Researcher: An arginine stands out on the last helix of this target, a HIT family protein from Alphaproteobacteria, with acidic residues a turn away. The binder is a 73-residue helical miniprotein.

Target: MFELHPTLEKDSIPVTETDGLLIRLINDARFPWLLIVPKVDGATELHDLTDHEYAAVMAMARSLGKVLKHAFDADKINTAAIGNMVPQLHIHVVARTRGDDAWPGPVWGAGTMVPMSDDEAARRIGLVRSALG

Starting design: GVSPEAAREIEAFLERLRARYRELRDAGAKKGPAAAEITQRNGANLERRRRAKLEKATPEKRRELIALYDKLL

Folding the sequences together gives this model.
Amino acid sequence: MFELHPTLEKDSIPVTETDGLLIRLINDARFPWLLIVPKVDGATELHDLTDHEYAAVMAMARSLGKVLKHAFDADKINTAAIGNMVPQLHIHVVARTRGDDAWPGPVWGAGTMVPMSDDEAARRIGLVRSALG
Amino acid sequence: GVSPEAAREIEAFLERLRARYRELRDAGAKKGPAAAEITQRNGANLERRRRAKLEKATPEKRRELIALYDKLL
């Protein structure tokens, strides 16, 4: 039975669930930062996914990257699967701008998360949900 | 430069953007000064970038961009 890893649940806010994927917002005001979590019990790597599951993940990563780039006028989108601390497979999609708190370095392990207001979280969630239809 | 009509259109949009980010900053202040500071910085960066895009756009593209940007506020 699939269960979301406690660390992912603690550090993120639900956005929506679609196409067998959980979409979540990392609670960090510093970066527009989404997670894609495939609802696949035991998956830790992209190669654990079926062709259909893999296609769904990649299509979602592409769509969320476009949404974030336009919504936040980003210079780059960073898309990654890391997993050294939380092995449950999850794909990061992060909007980056020159002069953000970690530029030009990666956001993983950079500084300290700054929780966002409920209003800002709702705004970001609304932008993503609206774009996904 | 941009025409006087374009300048008015651009500034009107930027005033809406600033007003929205003041609202978000004030909400962020309830979480602490760091959240408010980040929101204020994000708004200033966004204003600079959107001003630049709007100033170099054709009149038709500018109106399209403003409509899109308003939806994103």
């Amino acid at each position: 039975m699939f269960e979301l890893h406690p660390t992912l649940e603690k550090d993120s806010i639900p956005v929506t669930e679609t196409d067998g994927l959980l979409i979540r917002l990392i609670n960090d005001a510093r970066f527009p930062w989404l997670l894609i979590v495939p609802k696949v019990d035991g998956a830790t790597e992209l190669h654990d996914l079926t062709d259909h599951e893999y296609a769904a993940v990649m299509a979602m990563a592409r769509s969320l990257g476009k949404v974030l780039k336009h919504a936040f006028d980003a210079d780059k989108i960073n898309t990654a699967a890391i997993g050294n601390m939380v092995p449950q497979l999850h794909i990061h999609v992060v909007a980056r701008t020159r002069g953000d708190d970690a530029w030009p370095g990666p956001v993983w392990g950079a500084g300290t998360m700054v929780p966002m207001s409920d209003d800002e979280a709702a705004r970001r969630i609304g932008l993503v949900r609206s774009a996904l239809g | 430069g941009v025409s006087p009509e374009a300048a008015r259109e651009i500034e009107a949009f930027l005033e809406r953007l600033r007003a929205r980010y003041r609202e978000l900053r004030d909400a962020g202040a309830k979480k602490g000064p760091a959240a408010a500071e980040i929101t204020q910085r994000n708004g200033a960066n966004l204003e600079r970038r959107r001003r630049a895009k709007l100033e170099k756009a054709t009149p038709e593209k500018r109106r399209e961009l403003i409509a899109l940007y308003d939806k994103l506020l």

How do they meet?

Modeller: All structures and outcomes here are predictions, with no affinity measurements behind them. That arginine is the target's Arg123, and binder helices 1 and 3 both reach it. Helix 2 runs past target loops bearing Ala29, Arg30, Asp73, Asp101 and Val114.

Researcher: The starting design is the first parent, the one to beat. What do the binder replacements Y21F and A27V do together?

Modeller: The pair is computed to be unfavorable. In the parent, Tyr21 hydrogen-bonds to the target's Arg123 and Ala27 rests against its Asp119. The new design has no reliable placement, so either the missing hydroxyl or the bulkier valine could be responsible.

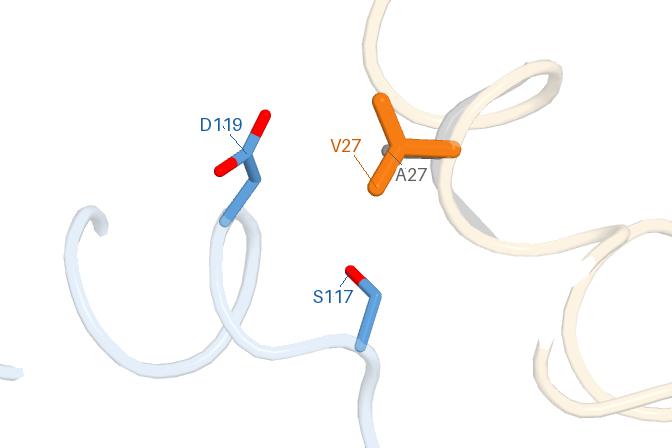
A27V beside target Ser117 and Asp119, with the old side chain gray, the new one orange and target residues blue. Each close-up shows one of several predicted models, with close polar atoms joined by dashes; the text counts only contacts that most of the models share.

Researcher: What about L72T, in helix 3?

Modeller: This is computed to be favorable, and it becomes the parent. Like the leucine, Thr72 lies against the target's Ala71 and Leu127 and hydrogen-bonds through its backbone to Arg123. The unchanged contacts don't explain the gain, though a smaller, more polar residue may suit a position so near the chain's end.

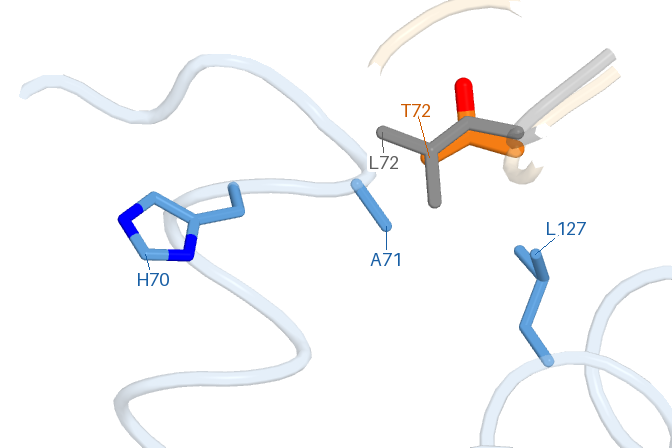
L72T with target His70, Ala71 and Leu127.

Researcher: And A34S, in helix 2?

Modeller: It is computed to be unfavorable. Ala34 sits against the target's Val114, which serine only grazes. The binder's Lys31 also leaves target Met116 and forms a salt bridge with Asp118. A plain methyl group probably suits this nonpolar spot better than a hydroxyl does.

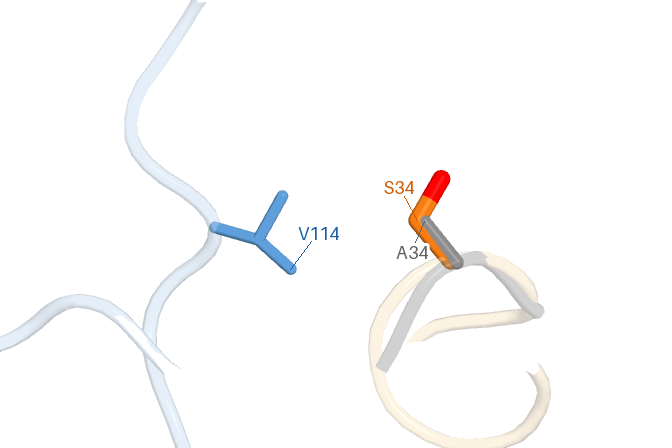
A34S next to target Val114.

Researcher: How does I38F fare, a turn farther along?

Modeller: The replacement is computed to be strongly unfavorable. Ile38 nestles among the target's Ala29, Arg30 and Val114, bridging separate loops. With phenylalanine, the binder has no dependable docking position. I infer that the rigid ring is too large for that space.

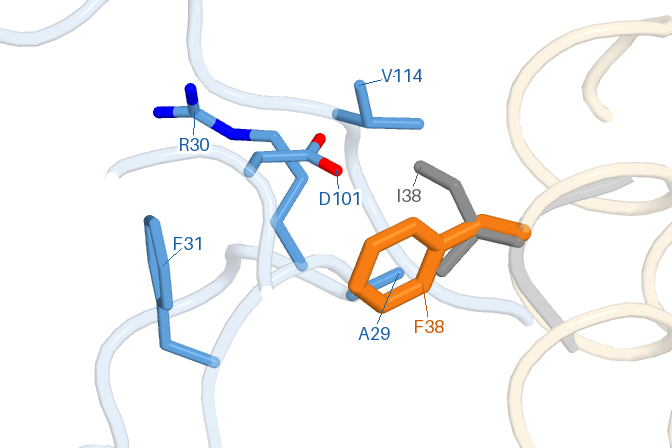
I38F laid onto the parent's pose, among target Ala29, Arg30, Phe31, Asp101 and Val114.

Researcher: What happens with L24W, in helix 1?

Modeller: That design is computed to be strongly unfavorable. Leu24 lies along the target's Asp119, Glu120 and Arg123, whose charged side chains also offer nonpolar carbons to lean on. Tryptophan leaves the complex without a credible arrangement, perhaps because it holds the helices apart.

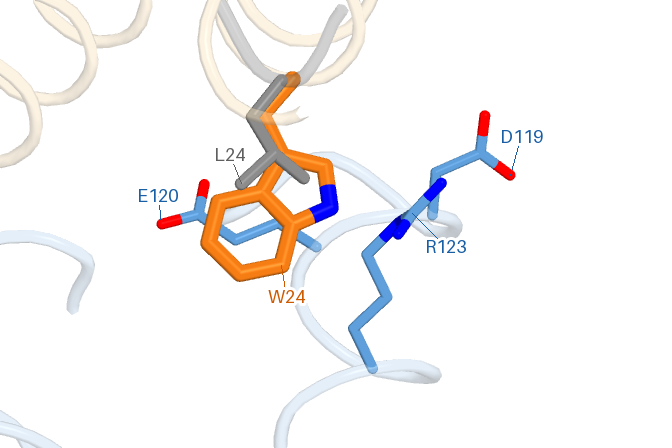
L24W with target Asp119, Glu120 and Arg123.

Researcher: What does R50L do in helix 2?

Modeller: It is computed to be unfavorable. Arg50 hydrogen-bonds to the backbone of the target's His70 and Ala71, while leucine simply rests on Asp73. Carbonyls at the end of a helix are good acceptors for arginine, and a hydrocarbon side chain cannot take over that role.

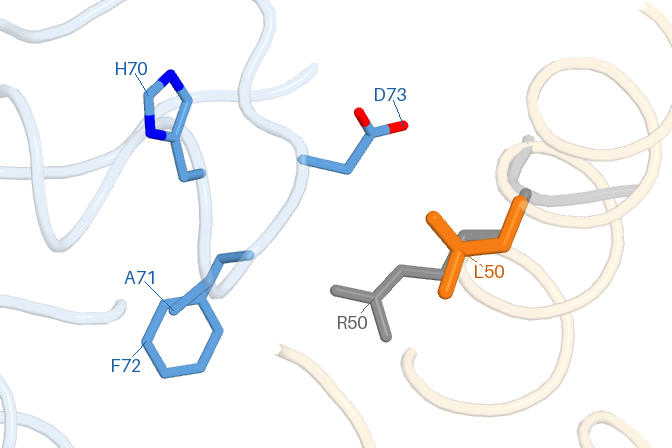
R50L near target His70, Ala71, Phe72 and Asp73.

Researcher: And A27L combined with A34F?

Modeller: Together they are computed to be strongly unfavorable. In this parent, Ala27 skims the target's Ser117 and Asp119, and Ala34 meets Val114. With both enlarged, no trustworthy pose emerges. Crowding is plausible, but I can't assign it to either position.

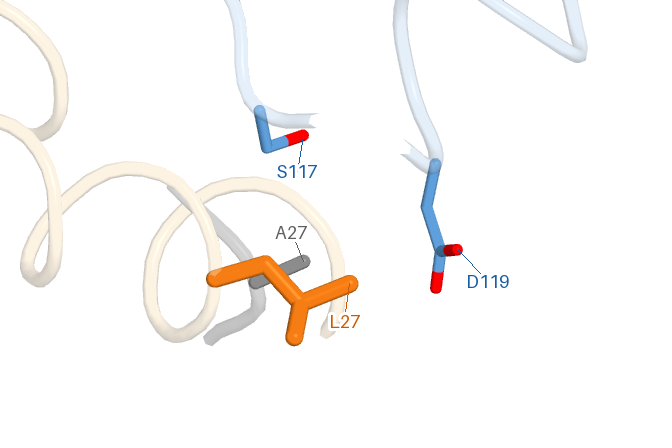
A27L beside target Ser117 and Asp119.

Researcher: What about K31I, at the end of helix 1?

Modeller: This one is computed to be favorable, so the parent now carries Ile31 and Thr72. Lysine lay against the target's Met116 and Ser117, and isoleucine settles against Pro115 and Ser117. A compact, branched hydrocarbon seems to fit this loop better than a long, flexible, charged chain.

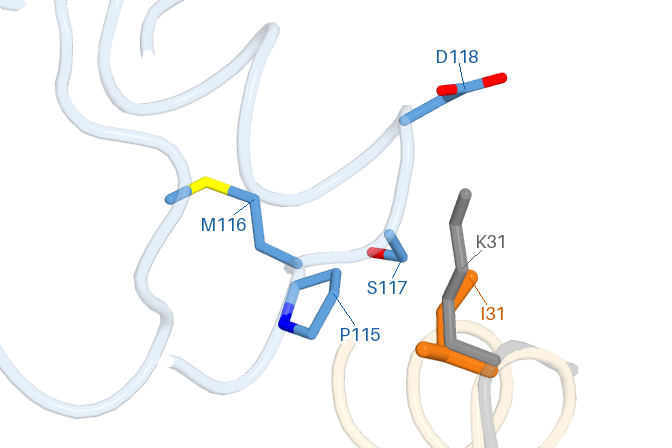
K31I with target Pro115, Met116, Ser117 and Asp118.

Researcher: How do Y21W and N42Q fare together?

Modeller: They are computed to be favorable, and both pass into the parent. Trp21 lays its ring against the target's Arg123, replacing the tyrosine's hydrogen bond. In helix 2, Asn42 scarcely reached target Ala29, whereas glutamine, one carbon longer, hydrogen-bonds to the backbone of Ala29 and Arg30. Aromatic rings pair well with arginine and amides with backbone, so either or both could supply the gain.

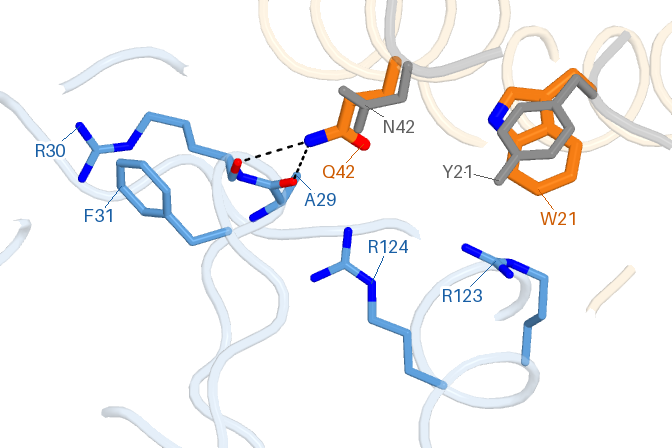
N42Q and Y21W with target Ala29, Arg30, Phe31, Arg123 and Arg124.

Researcher: What comes of L68Q, in helix 3?

Modeller: It is computed to be neutral, so the parent stays. Leu68 has no lasting contact with the target, and glutamine reaches its His70. An extra touch at the rim apparently adds little.

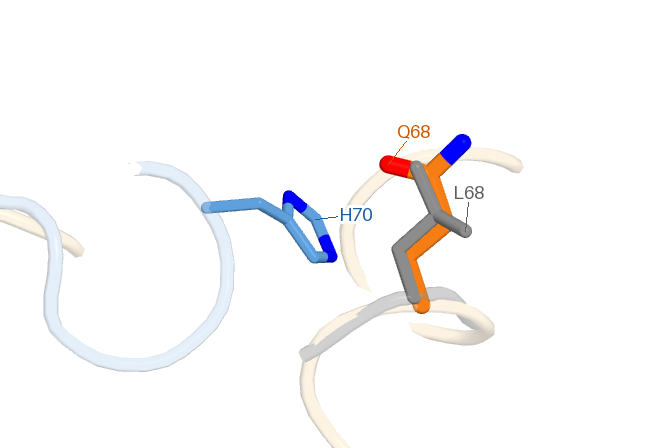
L68Q next to target His70.

Researcher: And K53A, in helix 2?

Modeller: That too is computed to be neutral, and Lys53 is kept. Alanine gives up the lysine's packing and salt bridge with the target's Asp73. The binder's Arg49 also loses its hydrogen bond to the Asp73 backbone, while Arg50 moves against that aspartate. With these arginines nearby, the lysine may be redundant.

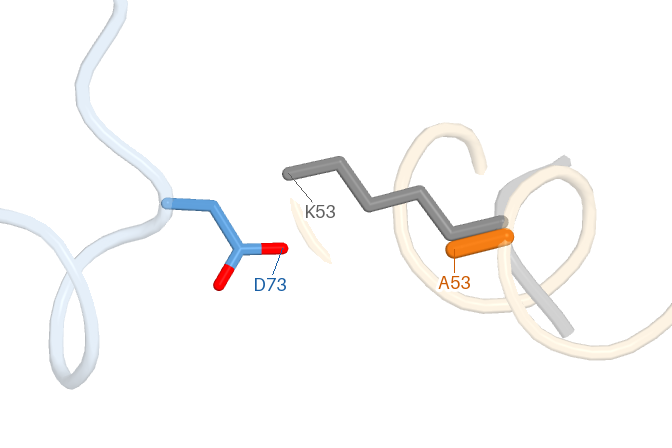
K53A beside target Asp73.

Researcher: What does I31Y do alongside I38D?

Modeller: The combination is computed to be strongly unfavorable. In this parent, Ile31 covers the target's Pro115, Met116 and Ser117, and Ile38 fits between Ala29, Arg30 and Val114. The new design finds no convincing pose. Burying an aspartate is usually costly, and tyrosine may be too big, but their effects can't be separated.

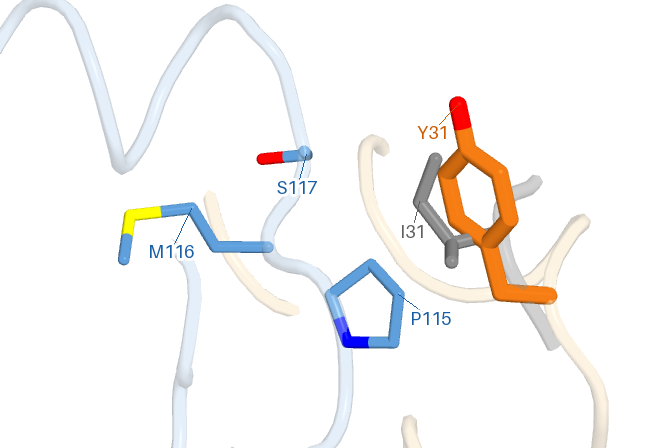
I31Y laid onto the parent's pose, by target Pro115, Met116 and Ser117.

Researcher: What about I31V alone?

Modeller: Valine is computed to be neutral, and Ile31 remains. The shorter side chain keeps the target's Ser117 but loses Pro115 and Met116. This suggests that a compact, branched, uncharged residue matters more here than covering the whole loop.

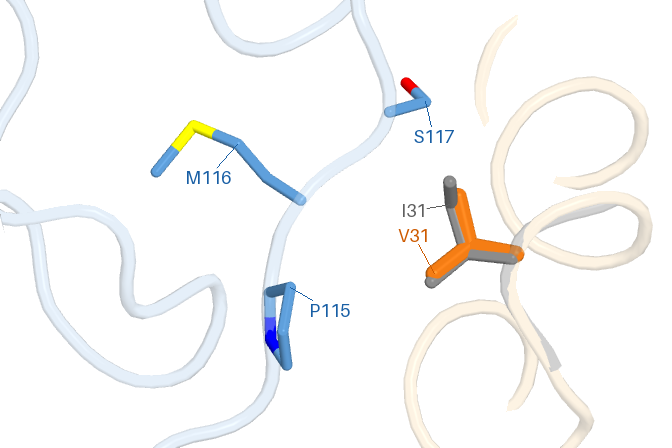
I31V with target Pro115, Met116 and Ser117.

Researcher: How does the design with L24Y and R41F compare?

Modeller: It is computed to be strongly unfavorable. Tyr24 still meets the target's Asp119 and Arg123, but loses Glu120. In helix 2, Phe41 touches target Gly99 in place of the arginine's salt bridge with Asp101, and the binder's Arg20 loses its bridge with Asp119. Poor tolerance of rings at position 24 would agree with L24W, although the lost charge pairs could matter as much.

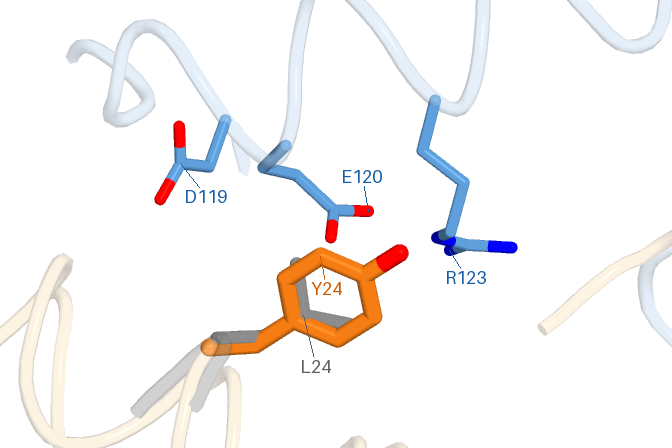
L24Y with target Asp119, Glu120 and Arg123.

Researcher: And E23K with Q42I?

Modeller: These replacements are computed to be unfavorable. Neither glutamate nor lysine at position 23 holds a contact with the target. Ile42 trades the hydrogen bonds to the backbone of target Ala29 and Arg30 for contact with target Phe72. The binder's Leu46 also meets that ring, and its Ala27 meets Asp119, while the bridge from Arg20 to Asp119 disappears. I suspect the lost hydrogen bonds, but Q42I isn't isolated.

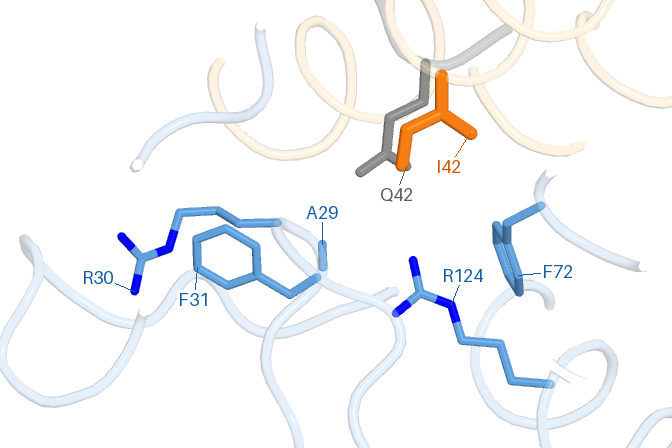
Q42I among target Ala29, Arg30, Phe31, Phe72 and Arg124.

Researcher: What do L46I and K53R do, both in helix 2?

Modeller: The pair is computed to be neutral and isn't carried forward. Ile46, like leucine, only brushes the target's Phe72 and Asp73, and Arg53 preserves the salt bridge to Asp73. The binder's Arg50 gains contact with that aspartate as Arg49 loses its hydrogen bond to the backbone there, and binder Glu23 comes near the like-charged Asp119. These conservative replacements seem mostly to shuffle surface contacts.

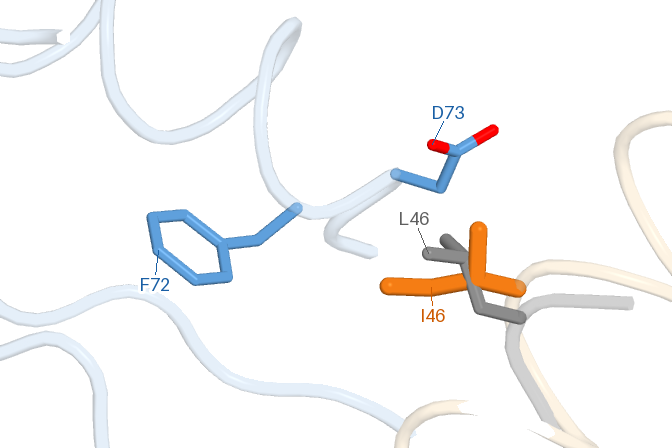
L46I beside target Phe72 and Asp73.

Researcher: What about E23H, in helix 1?

Modeller: The result is computed to be neutral, leaving the parent unchanged. Histidine hydrogen-bonds to the target's Asp119, where glutamate had no steady partner, and the binder's Ala27 closes on the same aspartate. However, Arg20 loses its salt bridge there, so the gains and the loss may cancel.

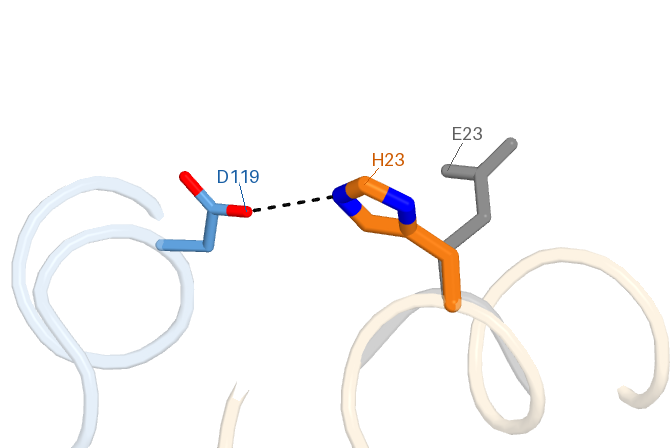
E23H next to target Asp119.

Researcher: And L46H?

Modeller: It is computed to be neutral, so Leu46 stays. Histidine sits more fully against the target's Phe72 and Asp73 and hydrogen-bonds to the latter. The binder's Arg50 also touches Asp73, but Lys53 loses its salt bridge. Again, an aspartate seems to exchange partners with no net benefit.

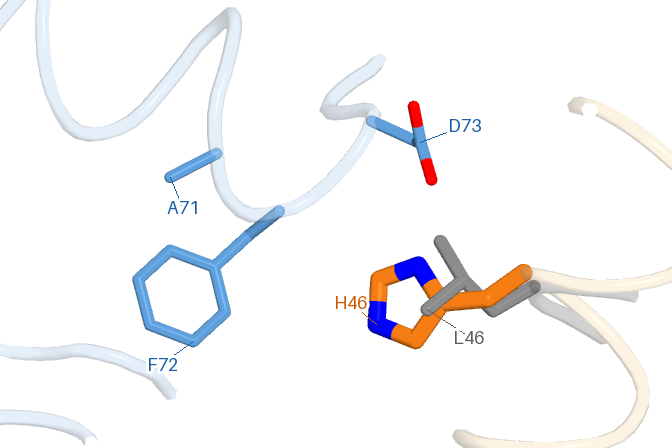
L46H with target Ala71, Phe72 and Asp73.

Researcher: Which design comes out best overall?

Modeller: The one carrying Y21W, K31I, N42Q and L72T. It is computed to be far more favorable than the starting design, and its interface is predicted with confidence.

Final design: GVSPEAAREIEAFLERLRARWRELRDAGAKIGPAAAEITQRQGANLERRRRAKLEKATPEKRRELIALYDKTL

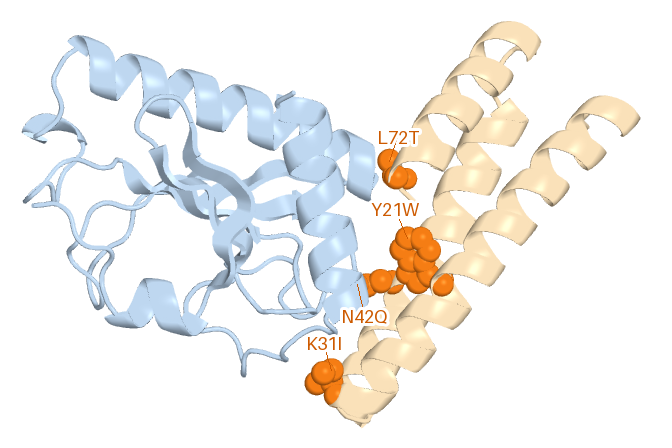
The whole final complex, with the target pale blue, the binder pale orange and side chains that differ from the start as orange spheres.

Researcher: So what does this target want from a binder?

Modeller: The predictions favor closely fitted aliphatic side chains at the center: Leu24 along the target's Asp119, Glu120 and Arg123, isoleucine or valine at position 31 by its Ser117, Ala34 on its Val114, and Ile38 between that valine and its Ala29 and Arg30.

Around these, they favor Arg50 bonding to the backbone at target Ala71, and Thr72 beside that alanine and Leu127. Trp21 on target Arg123 and Gln42 reaching the backbone of Ala29 and Arg30 are supported as a pair. The salt bridge from Arg41 to target Asp101 looks worth keeping, though it is never changed alone. Binder positions 23, 46, 53 and 68 appear more forgiving, and new contacts there bring no clear predicted gain.

Avoid large rings at binder positions 24 and 38, serine at 34 and leucine at 50. On the weaker evidence of paired replacements, also be wary of extra bulk at 27, 31 and 34, a negative charge at 38, and a nonpolar side chain at 42.